# Reading a minibinder's interface with an ArsR family regulator

An isoleucine on one helix of the target, an ArsR family transcriptional regulator, lies against both the first and third helices of a 72-residue minibinder. Every structure here is predicted, and each verdict on binding comes from scoring those models rather than from measurement.

Target: MDCFVNPIKCKLLLEVFSNNRTTAKQLGEKFQDISKATLYRYLNKMLKDDIIKVVEENKIRGTVEKVYAMKLDIADDVNKIIDENSGEEYAQLFTQYMMGFLREFYEYAERKEKDILKDGSGFSVCPVYASIDEIVEVSKKIASILEPLRNNSHEEGRRMHSIGVIITPPKEDEGK

Starting binder: SEDLKEAVKSIARSLQIAQNTDDPEERKAKLKKIREKIDELEEEGGGPESFSLFRLLEAILGILEMLNAASQ

Predicted complex (target, then binder):
Amino acid sequence: MDCFVNPIKCKLLLEVFSNNRTTAKQLGEKFQDISKATLYRYLNKMLKDDIIKVVEENKIRGTVEKVYAMKLDIADDVNKIIDENSGEEYAQLFTQYMMGFLREFYEYAERKEKDILKDGSGFSVCPVYASIDEIVEVSKKIASILEPLRNNSHEEGRRMHSIGVIITPPKEDEGK
Amino acid sequence: SEDLKEAVKSIARSLQIAQNTDDPEERKAKLKKIREKIDELEEEGGGPESFSLFRLLEAILGILEMLNAASQ
């Protein structure tokens, strides 16, 4: 996915993700440092790669205005994951999940009034060996720890945080 | 189980309806009801398959909740 290593492509994709209905005109107005030709080249590549889709075409006075959205077909994707054991749709769903967090970090990076050491964000990884039953147990404990926070009201001194829990699929067996 | 898989697919269709709801307050109300449905169904299930199915729904619900909060 070269859109995650190219900062301009990444920001374009995050804009489509955030708005869920975006035109090339709106993107061009926000990203004035890229040419119109480059913008369409990036959009066409994302369409070809099934990352975004066209949800509407507005035909006015001989022009066509396409409306773009992220390609997230929830019902179909869930059916394919459950019925077809689709790793591709599972990976695409994880990509959408990660786009939500990525958007929050990029918006944070542009914020002038921030303090990384005090604002309470962080991310880490802990490789472990665990059985399926141990994974289920740990996940239930994490859910119970988080449950009281879900009942919090918006009060002074509380700011919105997104807390994600990621447990990767198991690696292949060792020795193969 | 097949009954659980069909219940999960039904909730996924409700999530898609919420995704396609233009009004942010109406969308938020739909997502809240869907979370309540997931919580009720989760109390009946156990084991690795049911857990994985609920995490799938929770991921999609979380994506939509994050997007809805950003539109506020």
């Amino acid at each position: 996915m070269d859109c995650f290593v190219n900062p301009i492509k990444c920001k374009l994709l995050l804009e489509v993700f955030s708005n869920n209905r975006t035109t090339a005109k709106q993107l061009g107005e926000k990203f004035q440092d890229i040419s119109k030709a480059t913008l369409y080249r990036y959009l066409n590549k994302m369409l070809k790669d099934d990352i975004i889709k066209v949800v509407e075409e507005n035909k006015i006075r001989g022009t066509v205005e396409k409306v773009y959205a992220m390609k997230l077909d929830i019902a179909d994707d869930v059916n394919k994951i459950i019925d077809e054991n689709s790793g591709e749709e599972y990976a695409q769903l994880f990509t959408q999940y990660m786009m939500g967090f990525l958007r929050e970090f990029y918006e944070y990076a542009e914020r002038k009034e921030k303090d990384i050491l005090k604002d309470g964000s962080g991310f880490s990884v802990c490789p472990v060996y665990a059985s399926i039953d141990e994974i289920v147990e740990v996940s239930k404990k994490i859910a119970s720890i988080l449950e009281p926070l879900r009942n919090n009201s918006h009060e002074e001194g509380r700011r919105m945080h997104s807390i994600g829990v990621i447990i990767t699929p198991p690696k292949e067996d060792e020795g193969k | 189980s097949e009954d659980l898989k069909e219940a999960v697919k039904s909730i996924a269709r409700s999530l898609q309806i919420a995704q396609n709801t233009d009004d942010p307050e109406e969308r938020k109300a739909k997502l809240k009801k869907i979370r309540e449905k997931i919580d009720e169904l989760e109390e009946e299930g156990g084991g690795p398959e049911s857990f994985s199915l609920f995490r799938l729904l929770e991921a999609i619900l979380g994506i939509l909740e994050m997007l809805n909060a950003a539109s506020q």

That isoleucine, Ile82, adjoins a greasy surface running through Val78, Ile74 and Leu93 to Phe17. Three-letter names denote target residues, while binder residues are spelled out. Each mutant is compared with the baseline, the best design so far.

## Arginine 55 to methionine, alanine 59 to glycine

What comes of changing these helix 3 residues?

Result: The modelled interface improves, and this mutant becomes the baseline. Arginine 55 had no stable partner, whereas methionine brushes Val165. Glycine 59 grazes Tyr97 as alanine did, and phenylalanine 51 gains Ile167. An uncharged side chain may suit this nonpolar area, though neither replacement is tested alone.

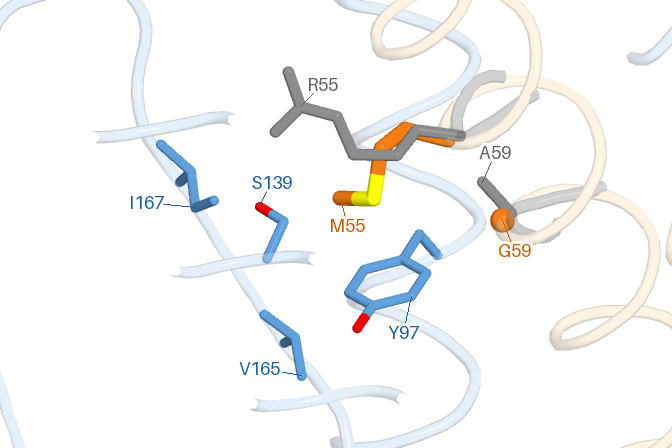
Arginine 55 to methionine and alanine 59 to glycine near Tyr97 and Val165, with old side chains gray, new ones orange and target residues blue. Each close-up shows one of several predicted models, with close polar atoms joined by dashes; the text follows the consensus of the predictions, so the two can differ.

## Lysine 9 to alanine, glutamine 19 to methionine, leucine 64 to arginine, alanine 70 to histidine

How does this mutant of helices 1 and 3 fare?

Result: It ranks lower. Alanine 9 gives up lysine's Ile82 contact and Asp83 salt bridge, while arginine 64 leaves Ile74. These losses may outweigh methionine 19 reaching Leu72 and histidine 70 hydrogen bonding to Glu104.

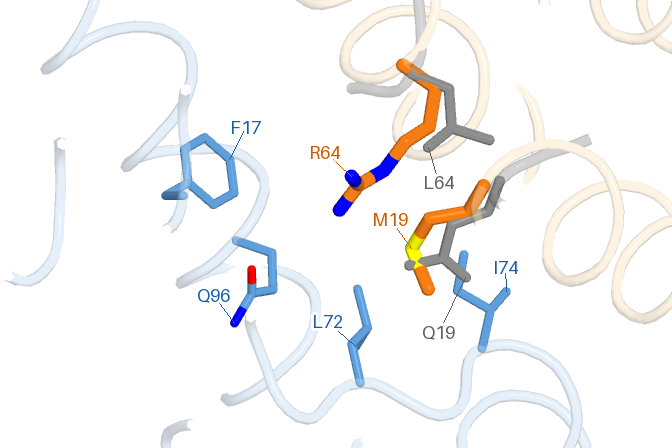
Glutamine 19 to methionine and leucine 64 to arginine near Leu72 and Ile74.

## Valine 8 to threonine, arginine 13 to histidine, leucine 53 to glutamate, leucine 67 to isoleucine

What happens with these replacements around Ile82, Ala75 and Phe17?

Result: Predicted affinity falls. Positions 8, 13 and 67 keep their partners, but glutamate 53 loses leucine's hold on Ile82. A charge probably makes poor cover for that hydrocarbon side chain.

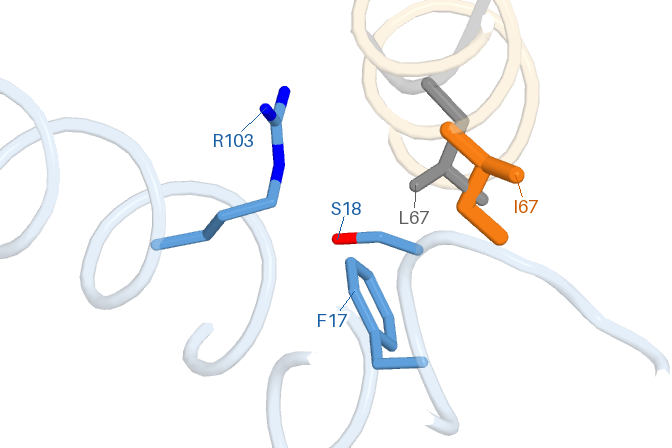
Leucine 67 to isoleucine beside Phe17.

## Glutamate 25 to aspartate, phenylalanine 51 to asparagine, leucine 67 to isoleucine, serine 71 to glutamine

How do these changes in helices 2 and 3 compare?

Result: The mutant ranks higher and becomes the baseline. Phenylalanine 51 lay against Ile135, Val136, Ser139 and Ile167. Asparagine keeps Val136 and hydrogen bonds to Ser139, while the backbone of glycine 46 bonds to Lys140. These polar links may explain the gain. Isoleucine 67 retains Phe17, glutamine 71 skims Ser18 to Asn20, and position 25 stays off the interface.

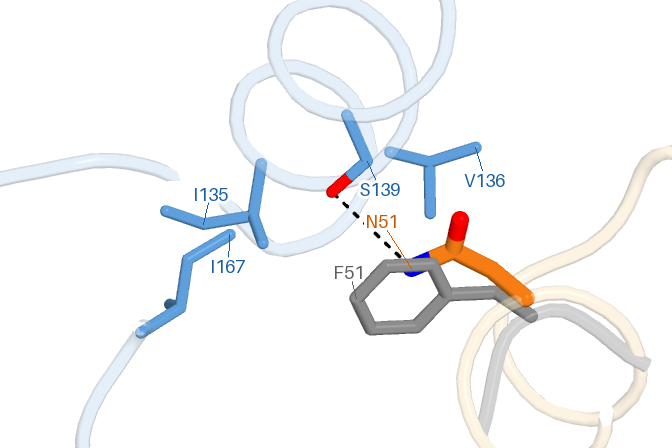
Phenylalanine 51 to asparagine near Val136 and Ser139.

## Lysine 9 to histidine, methionine 66 to valine

What follows from altering opposite ends of the hydrophobic surface?

Result: The modelled interface deteriorates sharply. Histidine 9 trades the Asp83 salt bridge for a hydrogen bond, and lysine 5 and valine 8 lose Ile82. Valine 66 keeps Gly100 but swaps Phe101 for Phe17, perhaps lacking methionine's flexible reach.

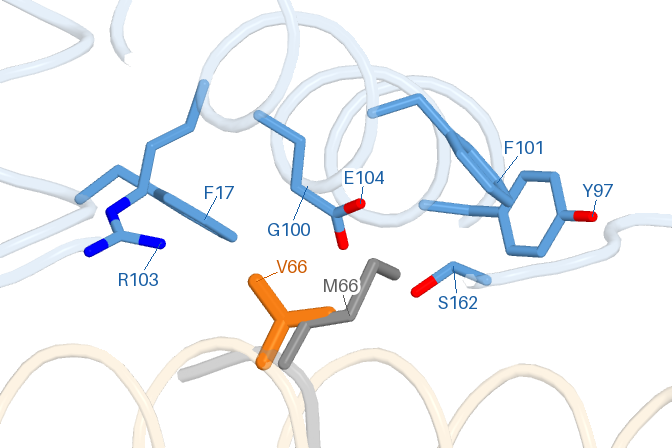
Methionine 66 to valine near Phe17, Gly100 and Phe101.

## Glutamine 16 to proline, isoleucine 60 to methionine, leucine 64 to isoleucine, alanine 70 to leucine

How does this nonpolar set perform?

Result: It is far inferior by the score. Proline 16 loses glutamine's hydrogen bond to the Ala75 backbone and may distort helix 1, where glutamine 19 also lets go. Isoleucine 64 only grazes Ile74, while positions 60 and 70 keep their partners.

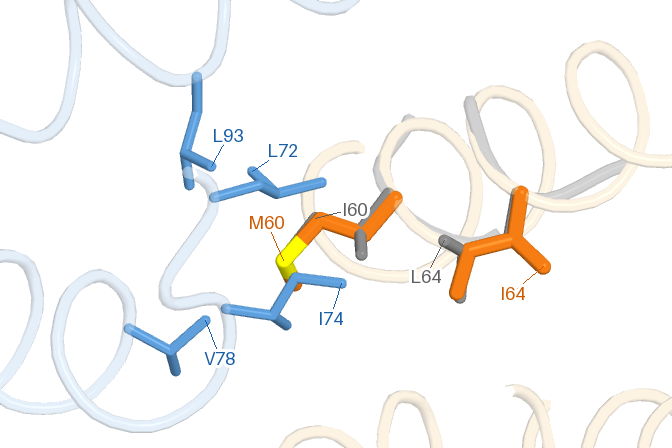
Isoleucine 60 to methionine and leucine 64 to isoleucine near Ile74 and Leu93.

## Aspartate 39 to proline, glycine 46 to methionine, leucine 53 to arginine, glutamine 71 to asparagine

What do these replacements, from helix 2 onward, do?

Result: They are expected to reduce affinity greatly. Proline 39 removes a salt bridge to Arg150, and methionine 46 rests against Lys140 without glycine's backbone bond. Arginine 53 scarcely meets Ile82, again suggesting charge fits poorly there. Asparagine 71 does bond to the Ser18 backbone.

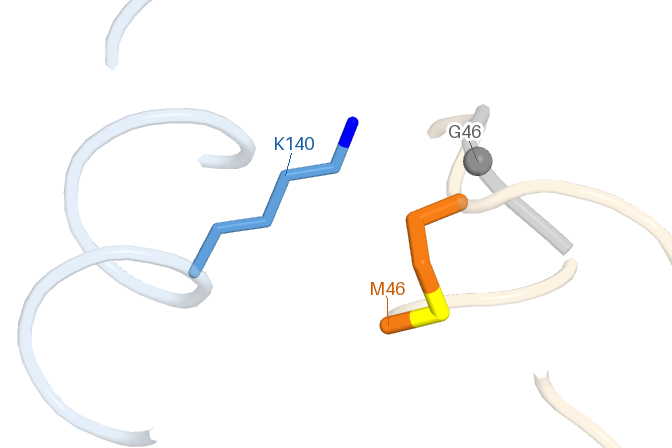
Glycine 46 to methionine beside Lys140.

## Arginine 35 to tyrosine, isoleucine 60 to tryptophan, leucine 64 to phenylalanine, alanine 70 to isoleucine

How does the target receive these aromatic and branched side chains?

Result: Predicted affinity falls steeply. Tryptophan 60 adds Asp77 and Val78, and isoleucine 70 adds Phe17 and Ser18, but phenylalanine 64 loses Ile74 and tyrosine 35 leaves Arg150. The extra bulk may disturb the seating of helix 3.

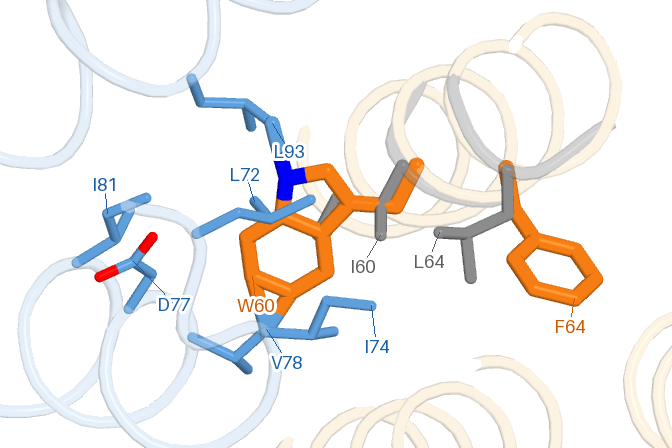
Isoleucine 60 to tryptophan and leucine 64 to phenylalanine near Ile74, Val78 and Leu93.

## Alanine 12 to tyrosine, glutamine 19 to tryptophan, proline 48 to methionine, leucine 64 to tyrosine

What is the effect of larger residues in helices 1 and 3?

Result: The mutant ranks much lower. Tyrosine 12 reaches Ile74, which tyrosine 64 retains but isoleucine 60 loses, suggesting crowding. Tryptophan 19 abandons Ile74 and the Leu72 backbone bond for Phe17 and Asn20. Methionine 48 adds Ile135.

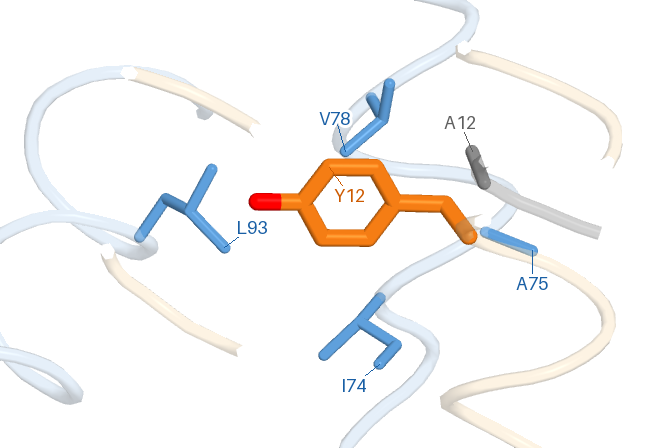
Alanine 12 to tyrosine near Ile74 and Val78.

## Lysine 9 to histidine, aspartate 22 to leucine, glycine 47 to glutamate, methionine 66 to tyrosine

Where do these loop and helix changes lead?

Result: The modelled interface deteriorates heavily. Histidine 9 again forfeits the salt bridge. Tyrosine 66 bonds to Ser162 but, like valine, misses Phe101. Neither loop replacement engages the target, and glycine 46 loses its Lys140 bond, possibly because its neighbour is now less flexible.

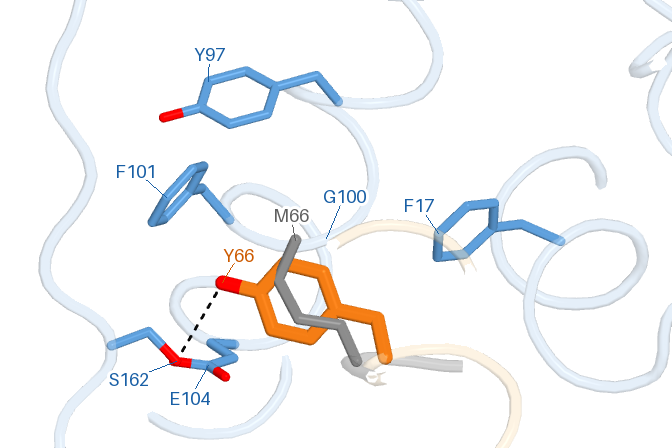
Methionine 66 to tyrosine near Phe101, Glu104 and Ser162.

## Arginine 35 to lysine, aspartate 39 to proline, proline 48 to leucine, leucine 64 to arginine

What does this rearrangement of charges and prolines bring?

Result: The mutant is inferior by the score. Positions 35 and 39 both leave Arg150, although glutamate 58 forms a substitute salt bridge. Leucine 48 keeps Ile132 and Val136. Arginine 64 again loses Ile74, a plausible cost of putting charge beside a greasy residue.

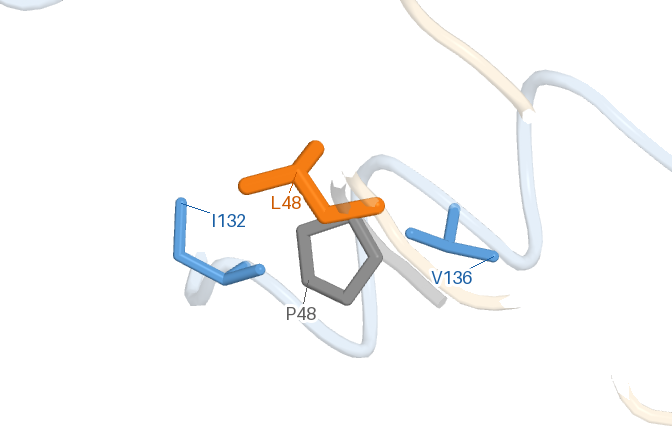
Proline 48 to leucine beside Ile132 and Val136.

## Lysine 9 to serine, glutamine 16 to tryptophan, glycine 59 to methionine, alanine 70 to tryptophan

What happens opposite Asp83, Ala75, Tyr97 and Arg103?

Result: Predicted affinity drops drastically. The model cannot place the binder reliably, so there are no new contacts to explain the fall. Serine is probably too short for lysine's salt bridge, and the other replacements may be too bulky.

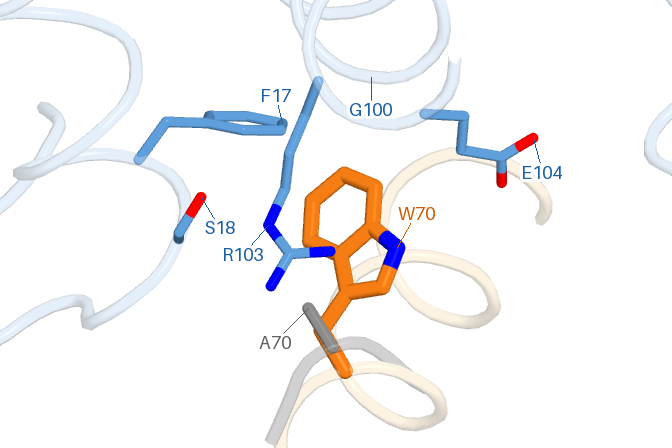
Alanine 70 to tryptophan near Phe17, Arg103 and Glu104.

## Lysine 5 to arginine, arginine 35 to tyrosine, glycine 59 to asparagine, isoleucine 60 to valine

How does a mutant spanning all three helices score?

Result: It ranks far lower. Arginine 5 keeps Ile82, valine 60 keeps Ile74 and Leu93, and asparagine 59 meets Tyr97 more fully. Tyrosine 35 leaves Arg150, and glutamine 19 loses Leu72 and Ile74. These shifts hardly explain so large a drop.

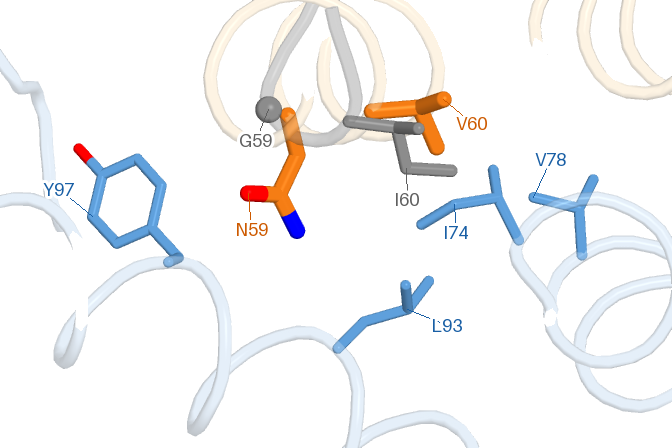
Isoleucine 60 to valine and glycine 59 to asparagine near Ile74, Leu93 and Tyr97.

## Alanine 12 to leucine, glycine 47 to alanine, leucine 56 to isoleucine, isoleucine 63 to valine

What comes of reshaping these nonpolar residues?

Result: The modelled interface deteriorates markedly. Leucine 12 adds Ala75, but its helix 1 neighbours lose contacts with Ile82 and Ile74, as though pushed away. Isoleucine 56 trades Ile81 for Tyr90, valine 63 loses Gln96, and alanine 47 no longer grazes Val136.

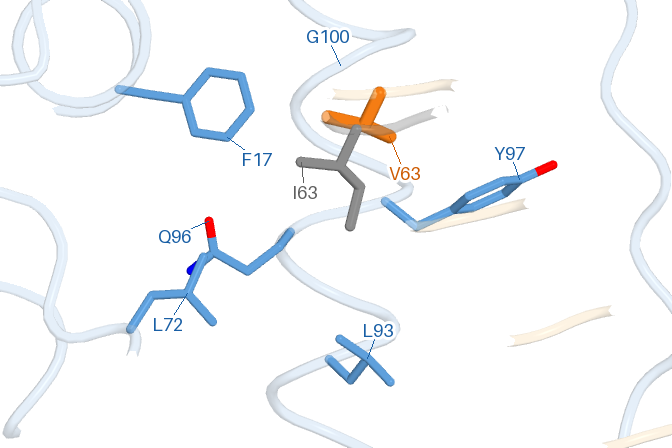
Isoleucine 63 to valine near Gln96 and Tyr97.

## Valine 8 to alanine, glutamine 19 to phenylalanine

How does helix 1 respond to one smaller and one larger residue?

Result: Predicted affinity is essentially unchanged, so the baseline stays. Alanine 8 loosens the Ile82 contact. Phenylalanine 19 lies against Asn20, Leu72 and Ile74, while glutamine 16 takes over the Leu72 backbone bond. Gains and losses may cancel.

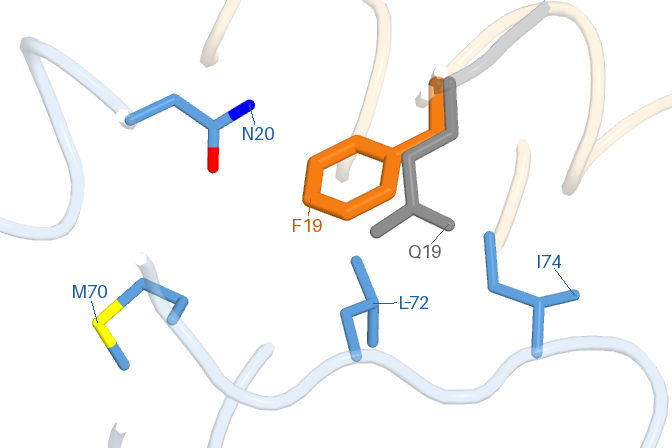
Glutamine 19 to phenylalanine near Asn20, Leu72 and Ile74.

## What the predictions favor

The best design is the fourth mutant, carrying aspartate 25, asparagine 51, methionine 55, glycine 59, isoleucine 67 and glutamine 71.

Final binder: SEDLKEAVKSIARSLQIAQNTDDPDERKAKLKKIREKIDELEEEGGGPESNSLFMLLEGILGILEMINAAQQ

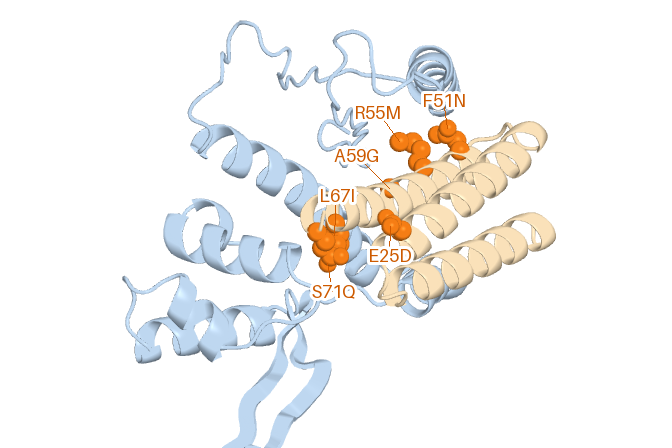
The whole final complex, with the target pale blue, the binder pale orange and side chains that differ from the start as orange spheres.

Because replacements came in groups, these preferences are inferences. The predictions favor a close aliphatic fit along helix 3: leucine 53 on Ile82, leucine 56 on Ile81, isoleucine 60 and leucine 64 on Ile74, isoleucine 63 on Tyr97, methionine 66 on Phe101 and isoleucine 67 on Phe17. Small residues seem to suit positions 12, 59 and 70.

Around that core, they favor lysine 9 paired with Asp83, aspartate 39 with Arg150, and hydrogen bonds from glutamine 16 to Ala75, glycine 46 to Lys140 and asparagine 51 to Ser139. Positions 8 and 19 appear to allow some variation. The models argue against charge at 53 or 64, proline at 16 or 39, and bulky rings at 12, 60, 64 or 66, even when those rings reach more of the target.